Mutating a minibinder against a bacterial SCP2 domain-containing protein

The surface covered by the binder was a mostly helical face of a bacterial SCP2 domain-containing protein, with aromatic and aliphatic side chains alongside polar and charged ones. The 78-residue minibinder met it with two helices. All structures were computed, and each change in binding was a model's judgment of the interface, not a measurement.

Target sequence: MPSIYTKDWYDELKGLLNRNEEVQKHAPRGKLKALAELYGDGQSPYLPDGQKLFFVVHLDDGKCTDYYEVDQPPPRKECDFIFVVPATVFEGVAAGEVDPVEAGLKGTIKITGDMRILIKHAELVNVVYEVYSKEVETTWPKGKPPY

Starting binder sequence: NQNYGGIASLLHALQMAFLAQVILKLRERLAENAGDDSEETKEDKELLAMAEKNLARSREVMERVKREMAELEAKKQQ

Predicted starting complex, target first:
Amino acid sequence: MPSIYTKDWYDELKGLLNRNEEVQKHAPRGKLKALAELYGDGQSPYLPDGQKLFFVVHLDDGKCTDYYEVDQPPPRKECDFIFVVPATVFEGVAAGEVDPVEAGLKGTIKITGDMRILIKHAELVNVVYEVYSKEVETTWPKGKPPY
Amino acid sequence: NQNYGGIASLLHALQMAFLAQVILKLRERLAENAGDDSEETKEDKELLAMAEKNLARSREVMERVKREMAELEAKKQQ
């Protein structure tokens, strides 16, 4: 079981996306690049205050062709979706302690992207979640939220 | 500490957060343009309806999966 923020933890998504034909049926056509910026907010034992993690997911017709963590993110204008998330909110959602709808409504997660693409293809993420949610577990070596 | 959420649940959660923000933005824009019959307003109404349906669907899926995972955890502890 991969620990949070490890490379193995990030690599689980790439494998999940690439193995399943139902995922491919719901994927948007063409290339898509999503950037996630996680930042330390002073409360996470995993990401110190003032530090950031960036990861970029490249999709081509739903197949993940690249997935990496970077110190320097690509230019934001090259990204179709950008998520900016405080570390404790991201970790709290992963642990089931934070309601993602509430976090979205409060604006604590900043999101940029073409809403039409996400709305039209929302079932892709539902399929991924329903089929693979039990296959990947997160471990919390420094304590599970609320820590 | 067992955690059955995984990264798939994180992606699903980020989608739900985005849908919620999109719904708020569309509702605000439609309120500002009340009585406007433009093509842009018609598109916004359609997008809002789709976003509301998709958020309800995503929440339903999340609640079902959470219930199933809680049942699996309970069986492991017997």

Each variant was made from the template, meaning the best design so far. Mutated positions always belong to the binder.

The first variant combined L to S at position 10, M to V at 16 and N to H at 54. L10 had nestled against the target's W9, F90, V93 and A94, M16 against P100 and V101, and N54 had hydrogen bonded to the I119 backbone. Upon these mutations, the complex was predicted to form about as readily. V16 and H54 preserved the old contacts, while S10 kept only target F90, suggesting that leucine's bulk was dispensable.

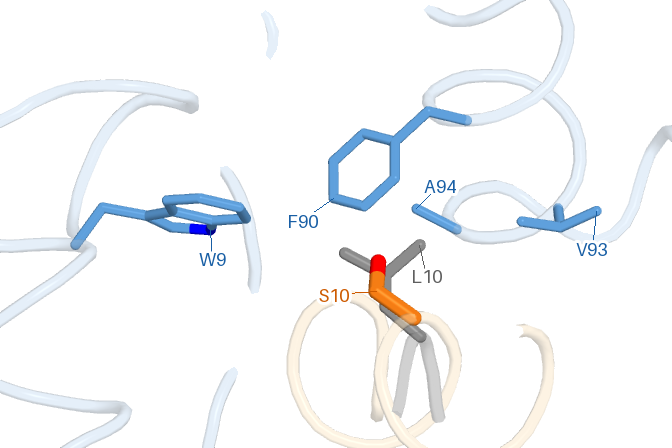
L to S at position 10 near target W9, F90, V93 and A94, with the old side chain gray, the new one orange and target residues blue. In every panel, a dashed line is a polar contact in that particular model; a bond that most other predictions lack is treated as absent in the text.

Next came S to A at position 58, R to A at 64 and E to D at 68. S58 had hydrogen bonded to target N126, and R64 and E68 had formed salt bridges with E130 and K134. Looking at these mutations, the computed binding verdict was neutral. All those bonds disappeared, so they may have contributed little, or new packing by binder I7 and V22 may have compensated.

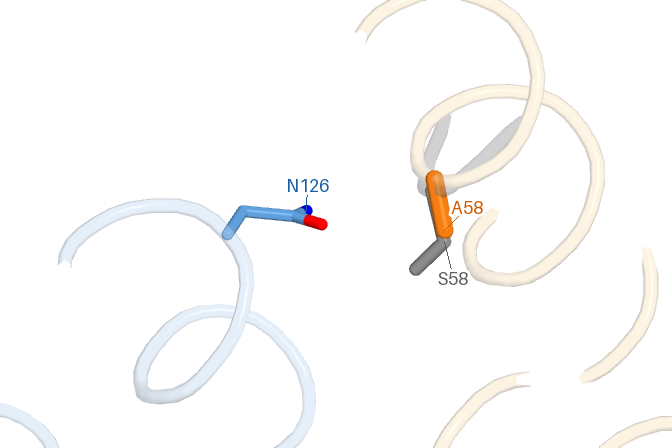
S to A at position 58, beside target N126.

L to Q at position 24 replaced a first-helix leucine resting on target L105. In this variant, the binder's modelled hold was essentially unchanged. Glutamine still lay against L105, probably because its methylene groups could stand in for leucine.

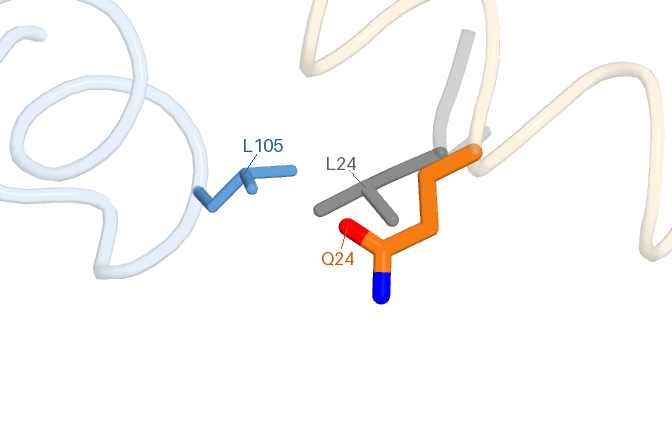
L to Q at position 24, beside target L105.

S to D at position 9 put a charge where serine had touched target Y129. As a result, predicted affinity held. Aspartate only grazed target Y129 and S133, apparently finding no useful partner, while binder Q15 gained a hydrogen bond to N126.

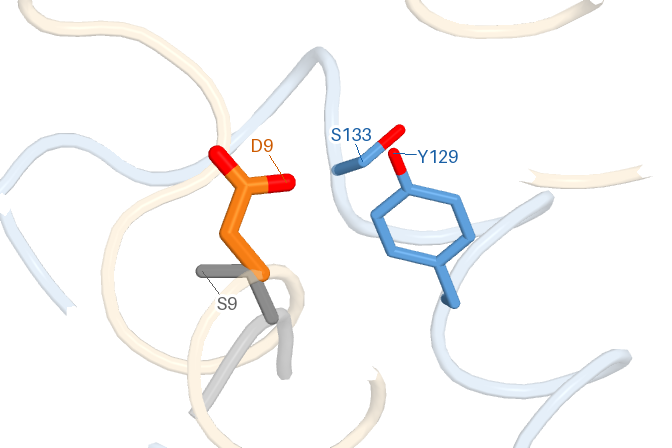
S to D at position 9, with target Y129 and S133.

L to Q at position 19 came with Q to N at 21 and V to F at 61. L19 had touched target L118, Q21 had hydrogen bonded to the G104 and I109 backbones, and V61 had met Y129. Upon these mutations, the modelled complex formed about as readily. Q19 made only glancing contact, the shorter N21 reached just target G104, and F61 lay against N126 and E130. New packing may have offset the losses.

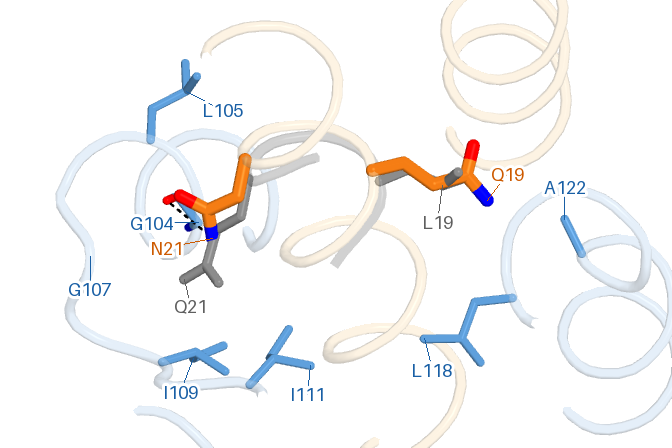
Q to N at position 21 and L to Q at 19, with target G104, I109, L118 and A122.

Another variant carried L to F at position 11, A to L at 20 and E to P at 68. L11 had contacted target L13, A20 had sat against V101 and L105, and E68 had paired with K134. The predicted binding verdict on this set was unfavorable. No reliable bound arrangement emerged to explain why. Proline could have disrupted the second helix, or the larger side chains could have crowded the interface.

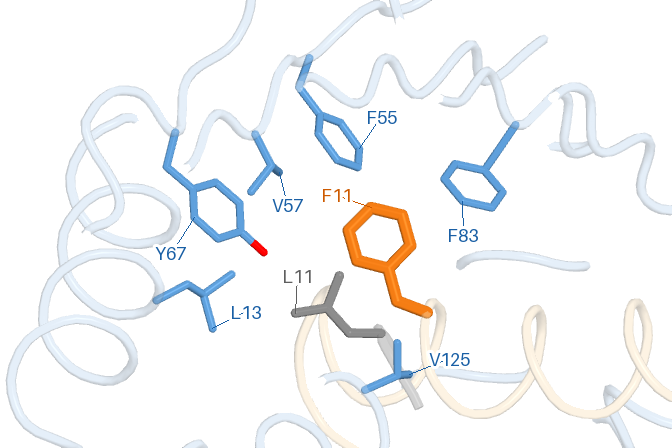
L to F at position 11, among target L13, F55, V57, Y67, F83 and V125.

L to A at position 10 was tried with A to V at 13 and R to V at 29. L10 had occupied the target patch around W9 and F90, A13 had faced V93 and P100, and R29 had brushed M115. In this variant, the binder's predicted hold was weaker. A10 retained only target F90, V13 kept alanine's partners, and V29 had no lasting contact. Since serine had been tolerated at 10, the branched valines, which suit helices less well, were plausible causes.

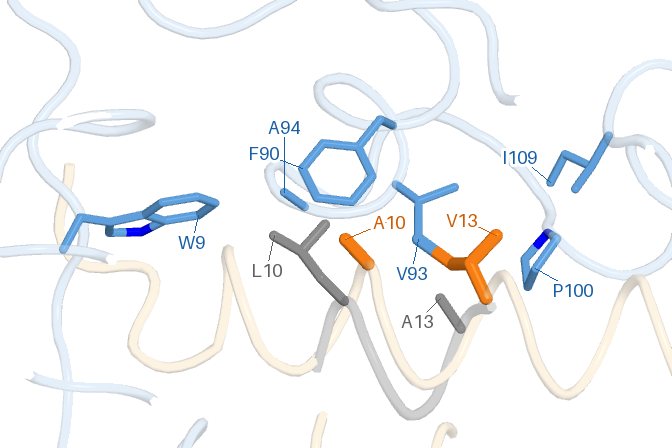
L to A at position 10 and A to V at 13, with target W9, F90, V93 and P100.

A to L at position 8 enlarged a residue lying against target V128 and Y132. Following this mutation, expected affinity held. Leucine stayed on Y132 but no longer rested on V128, so the extra bulk seemed to buy nothing.

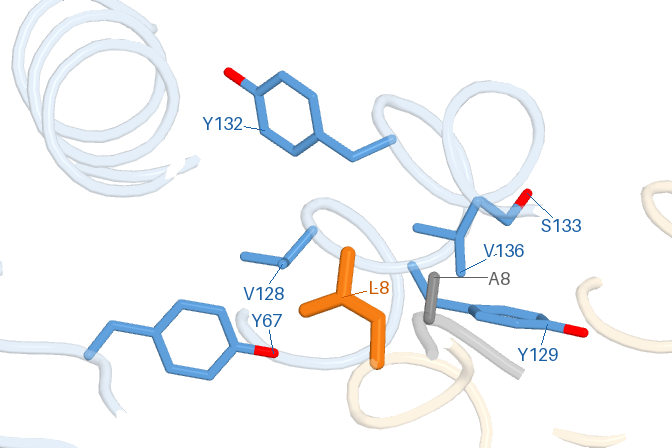
A to L at position 8, near target V128, Y129 and Y132.

F to A at position 18 was joined by M to L at 62 and A to E at 74. F18 had sat among target F81, I111, M115 and L118, M62 had touched Y129, and A74 had no stable partner. Upon these mutations, the complex was computed to form about as readily. A18 kept only target L118, L62 stayed on Y129, and E74 remained free. New packing by binder I7, A17 and V22 may have made up for the missing ring.

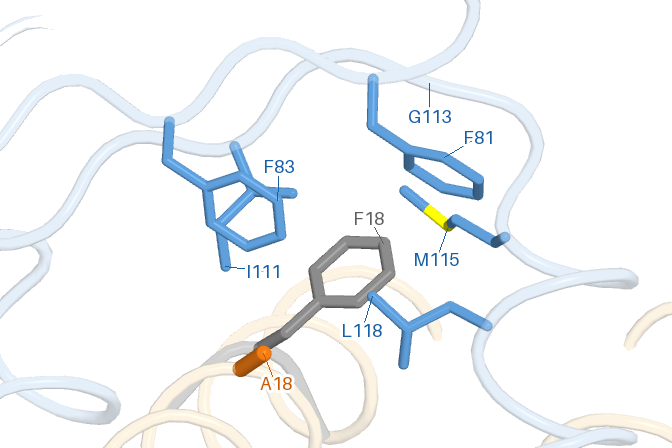
F to A at position 18, among target F81, I111, M115 and L118.

The next variant had S to A at position 9, L to A at 10 and V to I at 61. S9 and V61 had touched target Y129 from different helices, and L10 had met W9, F90, V93 and A94. Looking at these mutations, the predicted binding verdict was strongly favorable, and this variant became the template. A9 spanned target A94 and Y129, A10 met F90 and A94, and I61 covered N126 as well as Y129. Small, helix-favoring alanines may have seated the first helix better while isoleucine extended the second helix's packing, but no mutation could be credited alone.

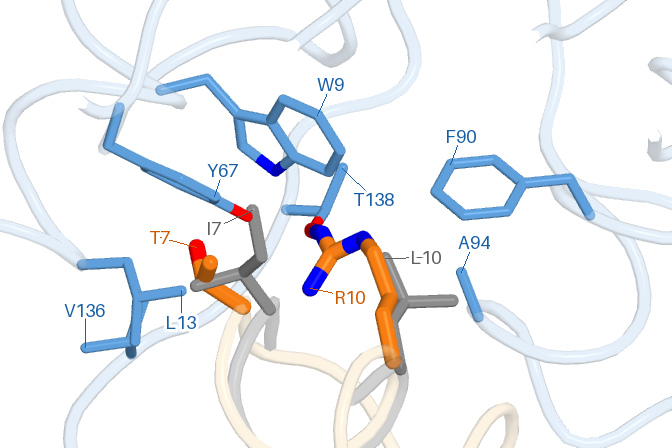
L to R at position 10 and I to T at 7, with target W9, L13, F90 and A94.

Correction on order: just before that variant, and while the starting design was still the template, I to T at position 7 was tried with L to R at 10 and N to F at 54. I7 had touched target W9 and L13, L10 the patch around F90, and N54 the I119 backbone. Here the binder's predicted hold was weaker than that of the start. The binder could not be placed reliably, so contacts offered no explanation, although a long, charged arginine would plausibly fit poorly in that nonpolar patch. Only A9, A10 and I61 were carried forward from these two variants.

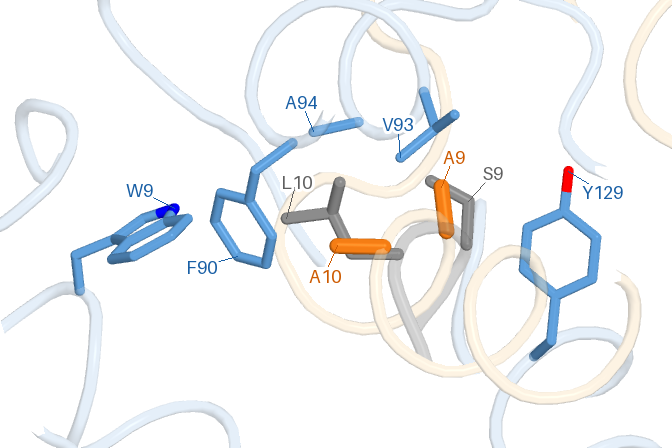
L to A at position 10 and S to A at 9, with target F90, A94 and Y129.

On the new template, A to G at position 17 came with E to V at 43 and R to Q at 64. A17 had lightly touched target P100, G104, I109 and I111, while E43 and R64 had paired with R116 and E130. As a result, predicted affinity decreased sharply. Both salt bridges vanished, and binder L14, Q15 and M16 lost some packing. Glycine may have loosened the first helix, since losing R64 had been tolerated earlier, but the change at 43 could also have mattered.

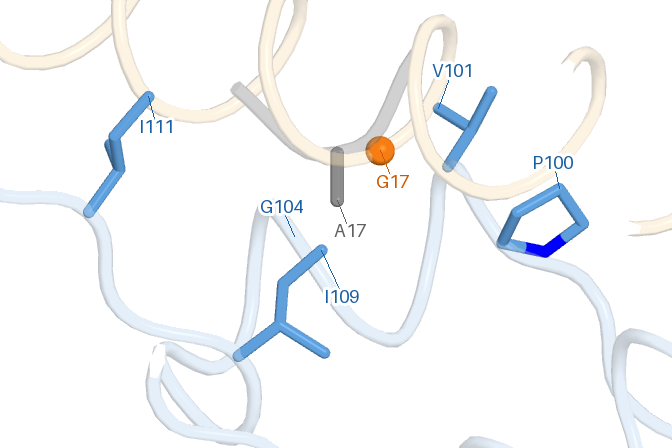
A to G at position 17, near target P100, G104, I109 and I111.

A to E at position 9 was combined with L to K at 24 and S to A at 58. A9 had touched target A94 and Y129, L24 had rested on L105, and S58 had bonded to N126. Upon these mutations, the modelled complex formed less readily. E9 kept its neighbors, but K24 and A58 scarcely reached theirs. Related changes had been neutral separately on the earlier template, so small costs may have added up.

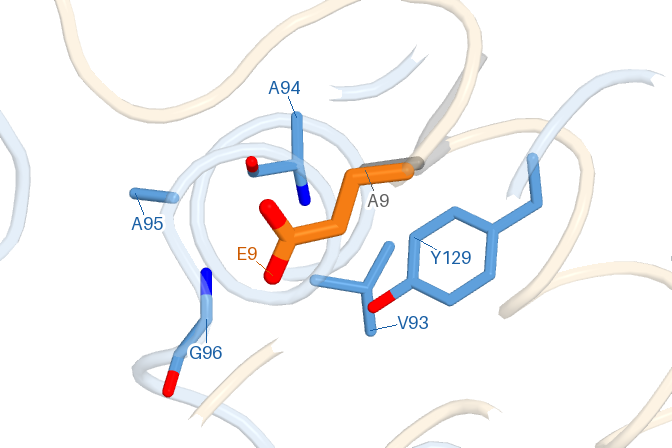
A to E at position 9, near target V93, A94 and Y129.

V to S at position 22 altered a first-helix residue lying against target M115. For this mutation, the computed binding verdict was favorable, and S22 joined the template. Serine still touched M115, and target I119 now met binder L19 in place of L47. Removing the branched side chain may have let the helix settle more comfortably.

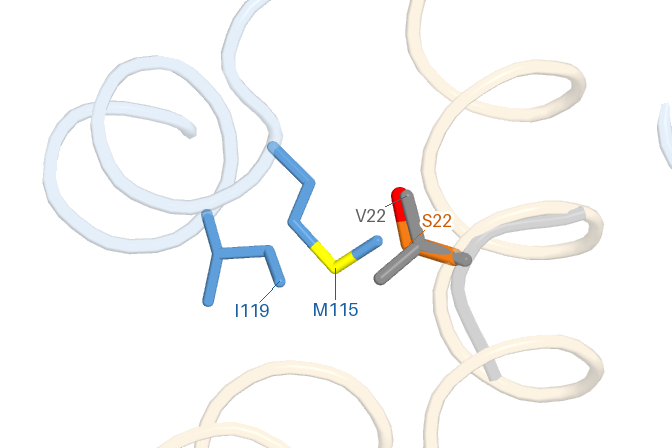
V to S at position 22, beside target M115 and I119.

A to L at position 8 returned with H to I at 12 and S to T at 58. A8 had touched target Y129, H12 had lain against V125, N126 and Y129, and both H12 and S58 had hydrogen bonded to N126. In this variant, the binder's predicted hold was far weaker. L8 reached target L13 and Y132, T58 kept its bond, and I12 could make none. Binder N1 and N3 also lost backbone bonds to target W140 and T138. Losing histidine was a likely cause, though leucine might have fitted this template less well than the start.

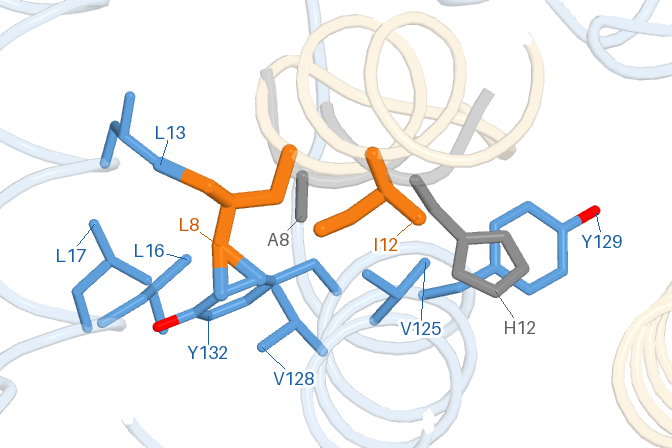
H to I at position 12 and A to L at 8, with target L13, V125, V128, Y129 and Y132.

K to R at position 76 changed a residue near the end of the second helix that had paired with target E137. As a result, computed affinity held, and the template kept lysine. Arginine made the same salt bridge, suggesting that either positive side chain would serve.

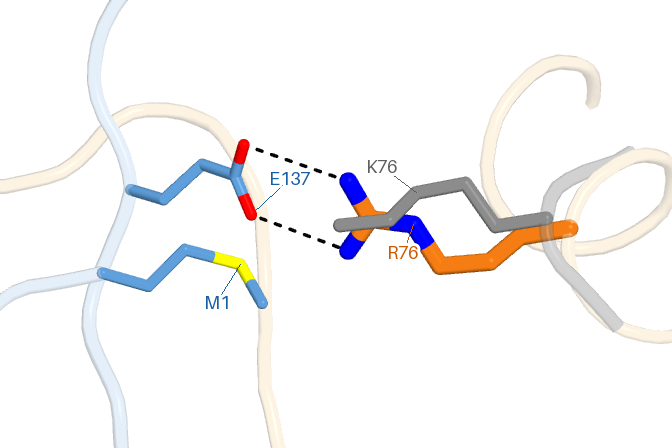
K to R at position 76, with target M1 and E137.

H to R at position 12 was tried with R to M at 64 and K to Y at 76. H12 had engaged target V125, N126 and Y129, while R64 and K76 had paired with E130 and E137. Upon these mutations, the complex was predicted to form far less readily. R12 kept only target Y129, and both salt bridges were gone. This again suggested that histidine's compact, hydrogen-bonding ring suited the site, although the lost charge pairs could have shared the blame.

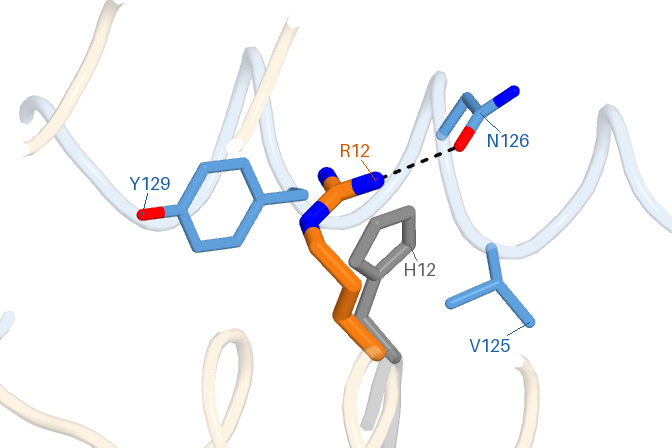
H to R at position 12, with target V125, N126 and Y129.

The best design overall carried S to A at position 9, L to A at 10, V to S at 22 and V to I at 61. Its interface was modelled with confidence, and its predicted binding was far better than that of the start.

Final binder sequence: NQNYGGIAAALHALQMAFLAQSILKLRERLAENAGDDSEETKEDKELLAMAEKNLARSREIMERVKREMAELEAKKQQ

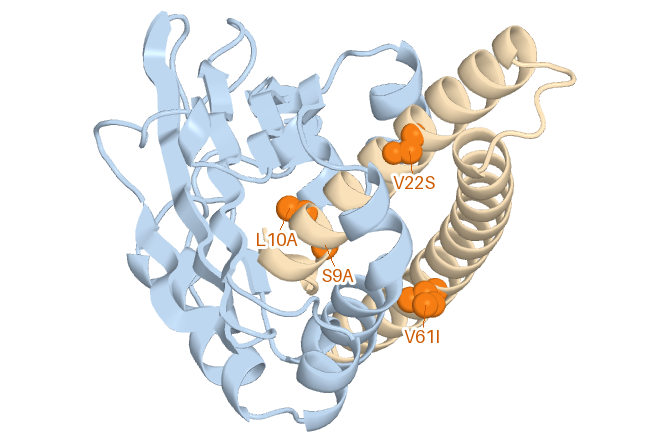
The whole final complex, with the target pale blue, the binder pale orange and side chains that differ from the start as orange spheres.

The predictions favored small residues at binder positions 9 and 10, facing target F90, A94 and Y129, together with isoleucine at 61 over N126 and Y129. Serine at 22, beside target M115, was the only gain isolated to one mutation. They also favored keeping histidine at 12 against target N126 and alanines at 13, 17 and 20, though that evidence came from combined mutations. Nonpolar binder residues at 7, 14, 18 and 19, backbone pairing at the N-terminus and second-helix salt bridges completed the modelled interface, although the ring at 18 and some bridges could be lost without a predicted penalty. The changes to avoid, each seen only in combination, were arginine at 10, replacing H12, added bulk at 13 or 20, and glycine or proline within the helices.